Fitting a helical minibinder to an Immunity protein 30 domain-containing protein

A surface that mixes oily side chains with carboxylates makes two demands on a partner: the hydrocarbon must be covered closely, and any charge taken out of water needs a polar group in return. This site on an Immunity protein 30 domain-containing protein poses that problem, with leucines and isoleucines lying among acidic residues on a largely helical face. The binder is a helical protein of 75 residues. All structures and binding outcomes here are computed, and none is measured.

Target sequence: MTIGNVYSGEWSSVKEAENNFLFAKHYFRKSHDFFEKILLIINNVSEQGAVLRFIRDEDFDNSHLEILIPIVIDIAVDGNIDNFHFARDVLIKNSKNNIVRDGLTSIFDELIISRDEYMYRRVAELLIFLSYNDLRERLMDECKKSNNDDIKEIYSDFIKKYNIS

Starting binder: NLFNKARELQLEIRKVLRHMPLTEEEKETVKDYLNELVKLVLMAAEEEPDKEKVSKEYDRIKKLVDELKEKVESR

A model of the two together, with the target as the first chain:
């Protein structure tokens, strides 16, 4: 029972919703098949944003991250326009964990060979946010050397936008 | 290593779902394969995985995916 409503009923409703949300998250984390459910939910595009926000906001150990991070990278690089930024947030949160660096490194050659301008732009921006400067410089060098005008333009655009050489 | 193979297959199926010209029925089939793979990845991730069971399940799903890809590519 709340002792008095000092501010308003609407504020009390906000506080109650917050408590219910925190309890629901706590209960979900204790469920028997918690992690299997996460993996099933992330496969559903309509639920993907919500579960990526959950993954961003909650802590996972390395055994879980080994399975999650390759999926999250795939969504961040090639995923739905509505959801890729949530995947990016997950990677940024975990940027100091070598699982993220190793996962990005493992896809790097395929990315370069694909010559997909859209993926190049997503990965270039991601590498700036992660501060993975070695990989960023490698990708920028590939853009600079490319015979593809659209890919060359990535180099120019990123120097202007992020003031990098 | 069966764990790495299972994760690679998972990513392959996601690419099939996104990029191949699938019918609506085929999309539902591929989503089913993707969901079946969740259990395979978790089995392969165990400390002492049942390697025969993991390998058998991997081969089954891989074959189904390859058959679907060939069907789509052939039309």
């Amino acid at each position: 029972m709340t002792i008095g409503n000092v501010y308003s009923g609407e504020w009390s409703s906000v506080k109650e919703a917050e408590n219910n949300f925190l309890f629901a998250k706590h209960y979900f984390r204790k469920s028997h098949d918690f992690f299997e459910k996460i993996l099933l939910i992330i496969n559903n595009v309509s639920e993907q944003g919500a579960v990526l926000r959950f993954i961003r906001d909650e802590d996972f150990d390395n055994s879980h991250l080994e399975i999650l991070i390759p999926i999250v990278i795939d969504i961040a690089v090639d995923g739905n326009i509505d959801n890729f930024h949530f995947a990016r947030d997950v990677l940024i949160k975990n940027s100091k964990n070598n699982i993220v660096r190793d996962g990005l490194t493992s896809i790097f050659d395929e990315l370069i060979i694909s010559r997909d301008e859209y993926m190049y732009r997503r990965v270039a921006e991601l590498l700036i946010f992660l501060s993975y400067n070695d990989l960023r410089e490698r990708l920028m060098d590939e853009c600079k050397k490319s015979n593809n005008d659209d890919i060359k333009e990535i180099y120019s655009d990123f120097i202007k936008k992020y003031n990098i050489s | 290593n069966l764990f790495n193979k299972a994760r690679e297959l998972q990513l392959e199926i996601r690419k099939v779902l996104r990029h191949m010209p699938l019918t609506e029925e085929e999309k539902e089939t591929v989503k089913d394969y993707l969901n079946e793979l969740v259990k395979l990845v978790l089995m392969a991730a165990e400390e002492e995985p049942d390697k025969e069971k993991v390998s058998k399940e991997y081969d089954r799903i891989k074959k189904l995916v390859d058959e679907l890809k060939e069907k789509v590519e052939s039309r």

Each round makes one or more swaps in the baseline, the best binder so far, and is judged against it.

Round 1 tries R14K. Arg14, on the binder's first helix, forms a hydrogen bond with target Asn43 and a salt bridge with Asp74. Predicted binding is far weaker, and the variant cannot be placed reliably on the target. Lysine keeps the charge, which suggests that arginine's longer reach or its flat, hydrogen-bonding guanidinium group matters.

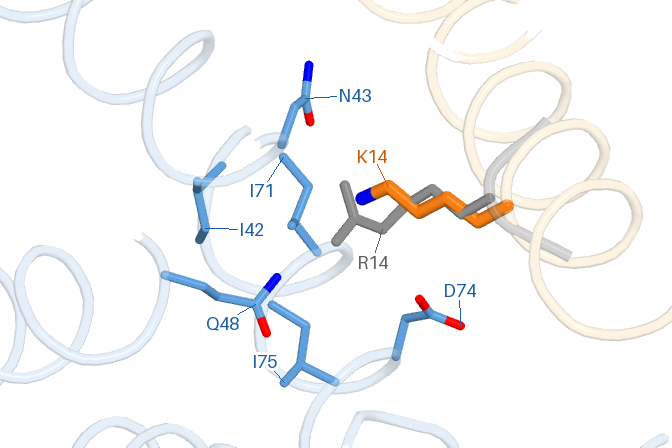
R14K laid onto the baseline pose, with the old side chain in gray, the new in orange, and target residues including Asn43 and Asp74 in blue. The close-ups each come from a single predicted structure, whose polar contacts are dashed; the text goes by what most predictions agree on, which may be fewer bonds.

Round 2 makes N35D on the second helix, where Asn35 rests against target Leu40 and hydrogen-bonds to Asn43. The swap is predicted to be harmless but offers no gain, and it is not kept. Aspartate preserves both contacts, probably because it is similar in size and can still accept a hydrogen bond.

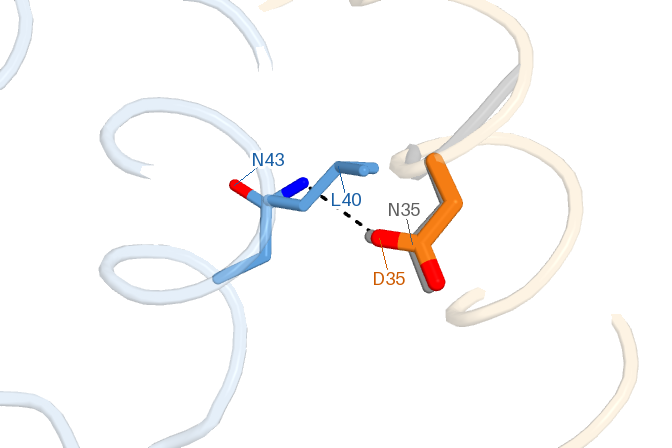
N35D beside target Leu40 and Asn43.

In round 3, R14E reverses the charge facing target Asn43 and Asp74. The variant comes out far behind in the prediction. No dependable binding geometry emerges, plausibly because the shorter, acidic side chain repels Asp74.

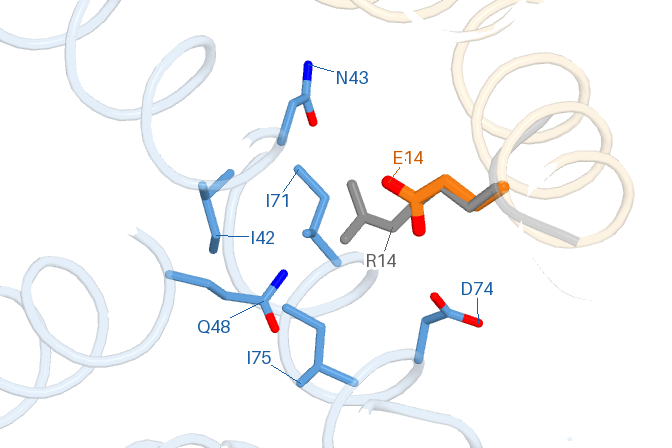
R14E overlaid on the baseline pose near target Asn43, Ile71 and Asp74.

Round 4, R14Y, gives an aromatic ring to the same partner of target Asn43 and Asp74. This is predicted to be very harmful. Tyrosine hydrogen-bonds to Asn43 and leans on target Ile71, but a rigid, neutral ring is apparently a poor substitute for a long, flexible cation.

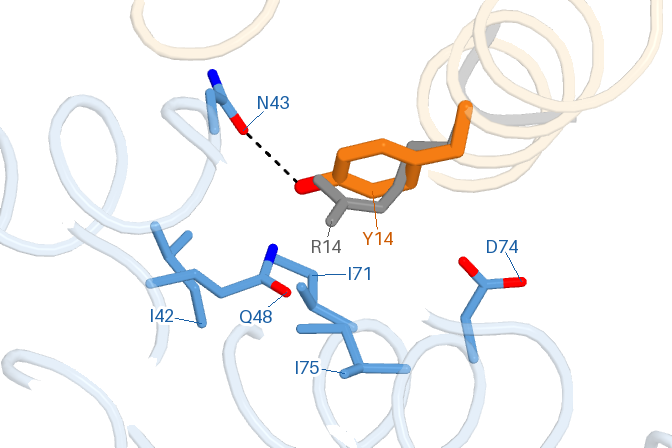
R14Y among target residues including Asn43, Ile71 and Asp74.

Round 5 combines F3W+N35H+V41M+L42V. Binder Phe3 and Val41 both touch target Ile67, binder Asn35 meets Leu40 and Asn43, and binder Leu42 covers target Phe35, Glu36 and Leu39. Predicted binding is much weaker, with no well-defined complex. Resizing so many contact residues may spoil the fit, though no single swap can be blamed.

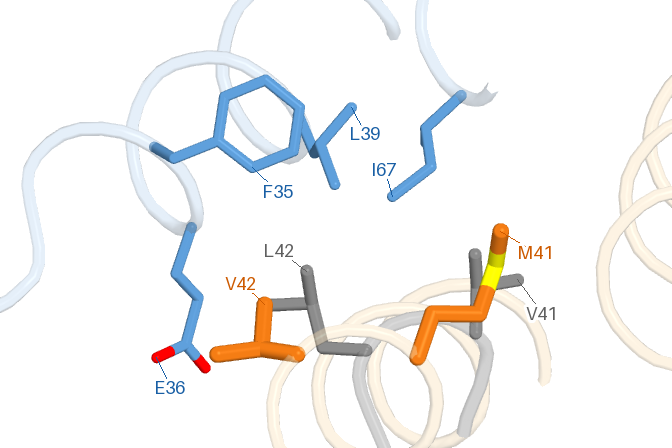
L42V and V41M with target Phe35, Glu36, Leu39 and Ile67.

V41R, in round 6, replaces the valine lying against target Ile67. The design falls far behind in the prediction and has no settled placement. A likely cause is the cost of pressing a large, charged group against hydrocarbon.

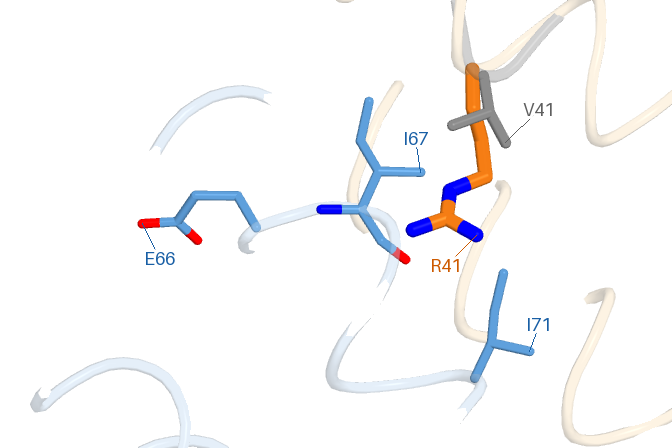
V41R superposed on the baseline pose beside target Glu66, Ile67 and Ile71.

Round 7 applies F3D+Q10I+L11A+R14M along the first helix. Phe3, Gln10 and Leu11 contact target Ile67, Ile71 and Asp74 respectively, while Arg14 links Asn43 and Asp74. Together the swaps are predicted to be very harmful, and the new contacts are uncertain. Losing Arg14 could be enough, given the earlier rounds, but the four effects are not separated.

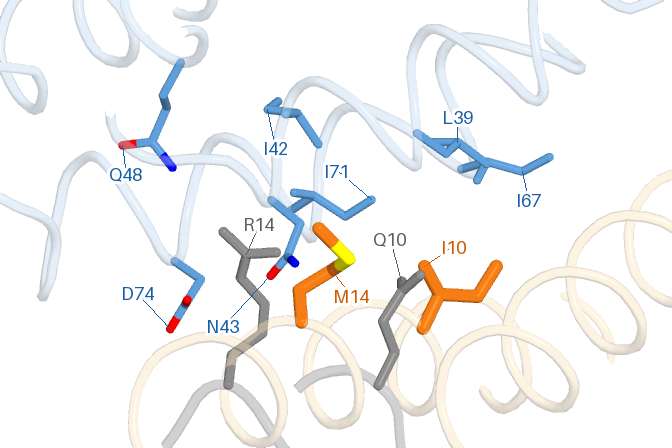
R14M and Q10I near target Asn43, Ile71 and Asp74.

Round 8 tests V38R, at a valine seated on target Leu39 and Leu40. Predicted binding drops steeply, leaving no trustworthy pose. Two leucines suit a compact, nonpolar neighbor, and they probably offer arginine neither room nor a polar partner.

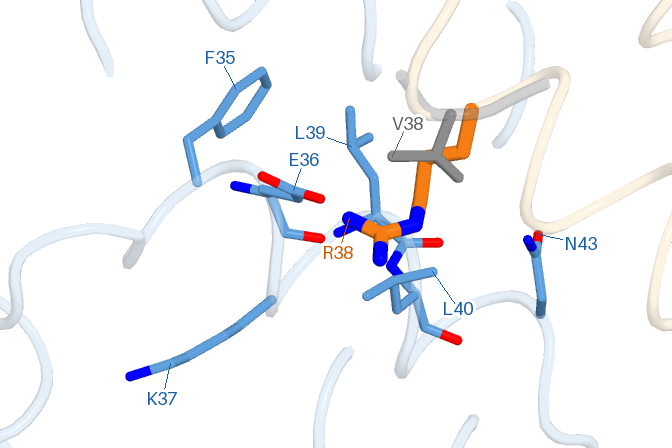
V38R laid onto the baseline pose, facing target Leu39, Leu40 and their neighbors.

Round 9 brings R14Q to the arginine that joins target Asn43 and Asp74. Predicted binding is weaker, though by less than with lysine, glutamate or tyrosine. Glutamine keeps the bond to Asn43 without the salt bridge. Its slim chain and flat hydrogen-donating tip may make it a partial mimic of arginine.

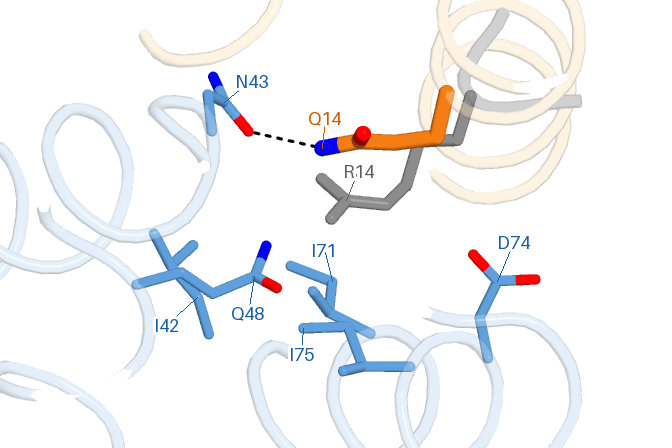
R14Q with target Asn43, Gln48 and Asp74 among the surrounding residues.

Round 10 is R18N. Binder Arg18 forms salt bridges with target Asp74 and Asp78, and also lies against Asp78 and bonds to its backbone. The variant comes out behind in the prediction. Asparagine only grazes the two aspartates, and binder Arg14 loses its bond to Asn43. This acidic patch seems to need length and positive charge.

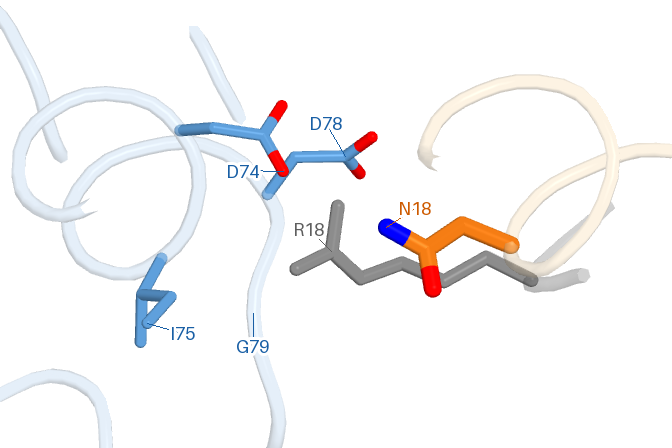
R18N opposite target Asp74, Ile75, Asp78 and Gly79.

In round 11, K39Y changes a lysine that rests on target Glu36. Predicted binding is essentially unchanged, so the starting design remains the baseline. Tyrosine keeps that contact, hydrogen-bonds to Glu36 and reaches target Leu40. These additions may only repay the cost of displacing water and removing a positive charge near an acid.

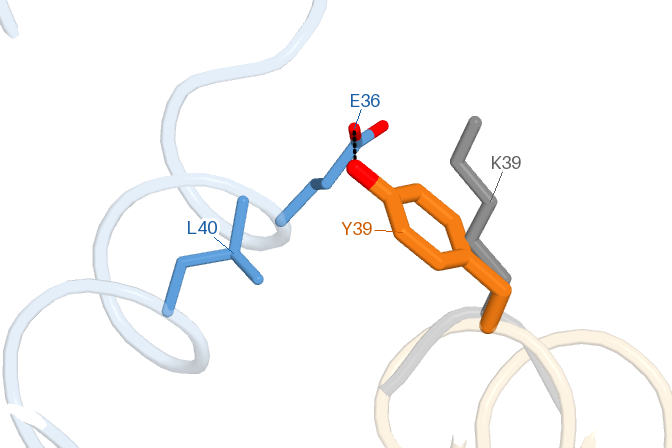
K39Y next to target Glu36 and Leu40.

Round 12 makes R7L, at a first-helix arginine that hydrogen-bonds to the backbone of target Glu66. The swap is predicted to be helpful and enters the baseline. Leucine sits lightly by target Glu66, Ile67 and Pro70. Elsewhere, binder Lys39 gains a salt bridge to Glu36, and Arg14 loses its bridge to Asp74. A nonpolar side chain may suit the isoleucine and proline better, but such faint contacts do not fully explain the gain.

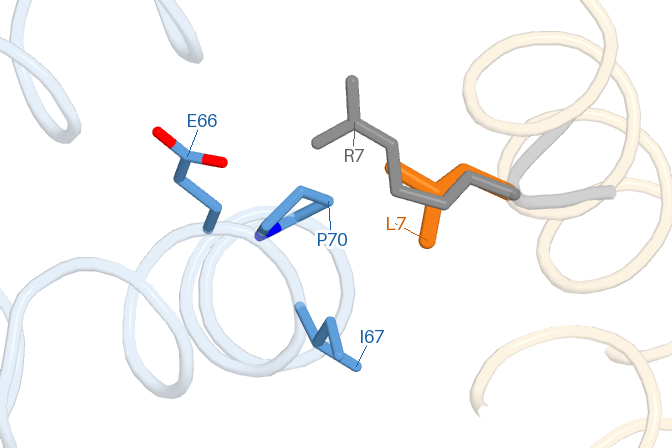
R7L alongside target Glu66, Ile67 and Pro70.

Round 13 introduces Q10H where glutamine lies on target Ile71. Predicted binding is weaker, and the baseline keeps Gln10. Histidine holds the Ile71 contact and bonds to target Asn43, while binder Leu11 gains packing and Arg14 regains its salt bridge. However, binder Asn35 loses its own bond to Asn43, and Lys39 its bridge to Glu36. Competition for Asn43 is one possible explanation.

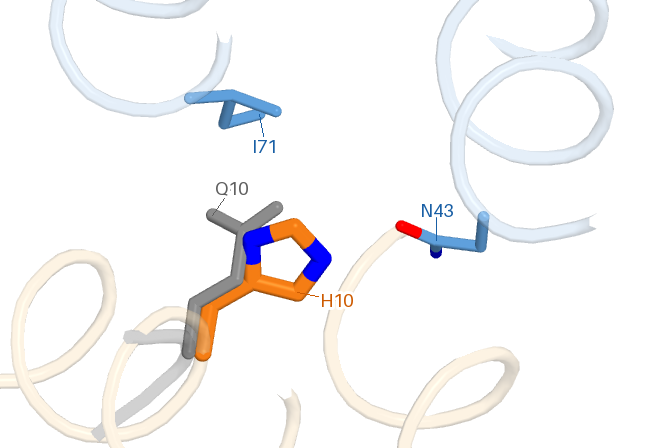
Q10H with target Asn43 and Ile71.

Round 14 joins N35D+L37S+V41I+L64K. Binder Asn35 contacts target Leu40 and Asn43, and Val41 contacts Ile67; binder Leu37 and Leu64, on the second and third helices, have no lasting contact with the target. The set comes out ahead in the prediction, and all four swaps are carried forward. Asp35 and Ile41 keep their predecessors' partners, and Ser37 and Lys64 stay out of the interface, while Gln10 loosens from Ile71 and Arg18 loses its backbone bond. Isoleucine may fill the space by Ile67 better, but no swap can be credited alone, and N35D by itself was neutral earlier.

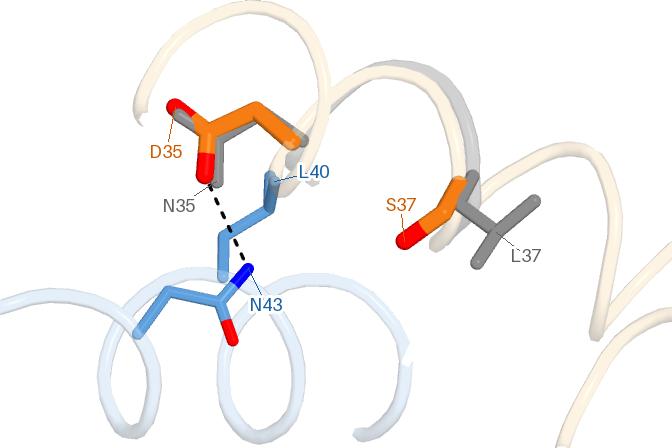
N35D and L37S, shown with target Leu40 and Asn43.

Round 15 repeats Q10H, now that Gln10 only brushes target Asn43 and Ile71. Predicted binding is stronger, and His10 joins the baseline. Its ring settles on Ile71, binder Leu11 adds contacts with target Pro70 and Ile71, and Arg18 recovers its bond to the Asp78 backbone. This time histidine leaves Asn43 bonded to binder Asp35. The value of a swap appears to depend on its neighbors: here it restores packing without displacing a hydrogen bond.

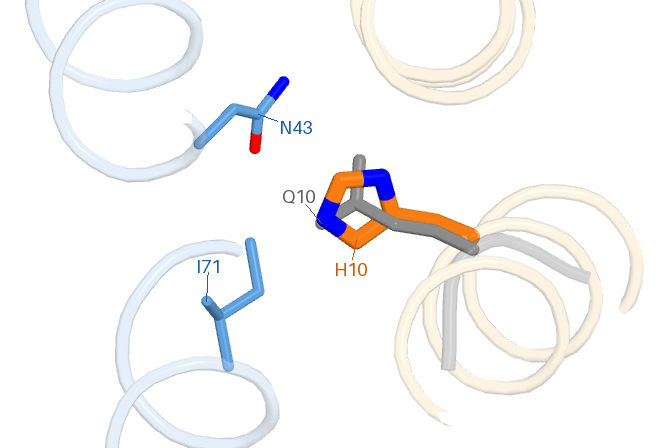
Q10H on the updated binder, near target Asn43 and Ile71.

Round 16 tries K15R+H19K+D35A+V38R. Binder Lys15 pairs with target Glu110, His19 bonds to Asp78, Asp35 meets Leu40 and Asn43, and Val38 sits on target Leu39 and Leu40. The combination is predicted to be very harmful and yields no reliable complex. V38R did similar damage alone and may be sufficient, so little can be concluded about the other swaps.

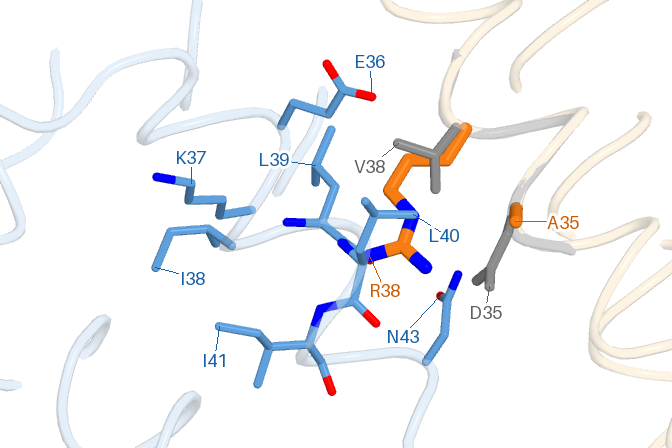
V38R and D35A overlaid on the baseline pose by target Leu39, Leu40 and Asn43.

Round 17 makes F3L+L7R+L11M+T29I. Binder Phe3 touches target Ile67, Leu7 touches Pro70, and Leu11 spans Pro70, Ile71 and Asp74, whereas Thr29 has no regular target partner. Predicted binding is far weaker. Leu3 loses hold of Ile67, Arg7 returns to the Glu66 backbone, Met11 keeps leucine's contacts and Ile29 gains none. Binder Arg14 recovers its salt bridge, but Asp35 loses its bond to Asn43. Poorer coverage of Ile67 and Pro70 is a plausible cause, although it is not isolated.

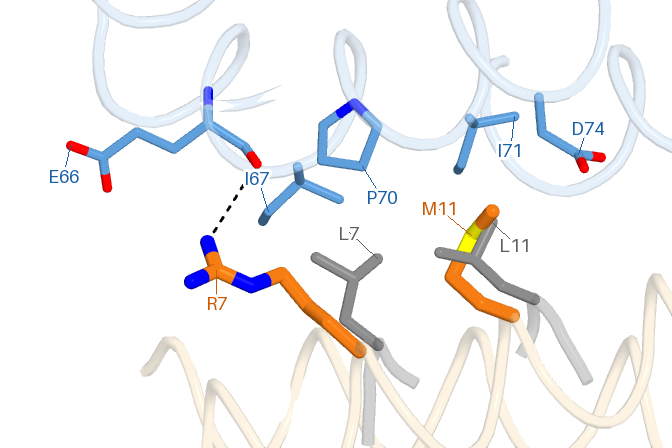
L11M and L7R against target Glu66, Ile67, Pro70, Ile71 and Asp74.

Round 18 applies K15M+H19Q+L34W+I41F, at binder residues that contact target Glu110, Asp78, Asn43 and Ile67 respectively. The variant lands far behind in the prediction, with its position on the target unresolved. Methionine cannot form lysine's salt bridge, and two bulky rings may crowd the interface, but their shares are unknown.

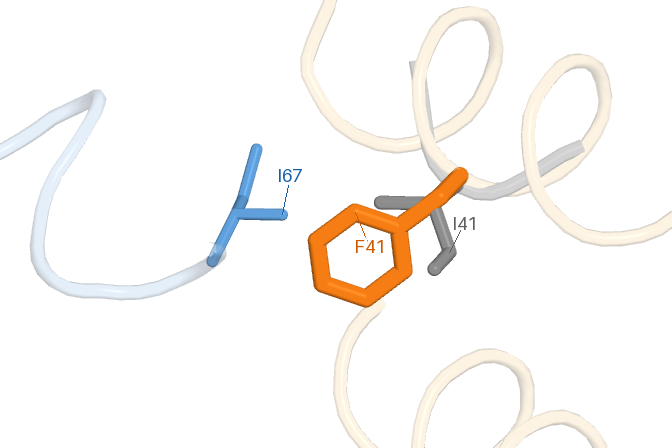
I41F superposed on the baseline pose beside target Ile67.

The best design is the one from round 15, carrying R7L+Q10H+N35D+L37S+V41I+L64K. Its predicted binding is far stronger than that of the starting binder, and its interface is modelled with confidence.

Final binder: NLFNKALELHLEIRKVLRHMPLTEEEKETVKDYLDESVKLILMAAEEEPDKEKVSKEYDRIKKKVDELKEKVESR

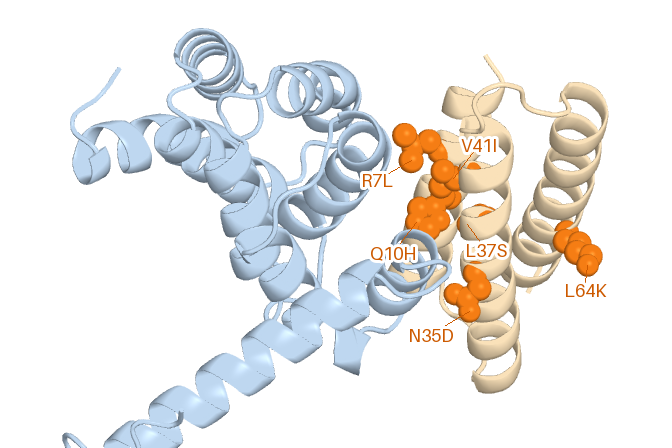
The whole final complex, with the target in pale blue, the binder in pale orange and the side chains that differ from the start as orange spheres.

The predictions favor a binder that covers the target's nonpolar residues with well-sized side chains and points its cations at the acids. On the first helix, Phe3, Leu7, His10 and Leu11 supply rings and hydrocarbon for target Ile67, Pro70 and Ile71, with histidine favored only after the round 14 swaps. Farther along, Arg14 bonds to target Asn43 and is preferred to every replacement tried, Arg18 spans target Asp74 and Asp78, His19 bonds to Asp78, and Lys15 pairs with Glu110.

On the second helix, the favored pattern is aliphatic: Val38 on target Leu39 and Leu40, Ile41 on target Ile67, and Leu42 on target Phe35, Glu36 and Leu39. Binder Leu34 and a small hydrogen-bonding residue at 35, either asparagine or aspartate, meet target Asn43, while binder position 39 accepts lysine or tyrosine. The predictions argue against replacing Arg14, shortening Arg18, putting arginine at binder positions 38 or 41, and adding a hydrogen bond at the expense of an existing one.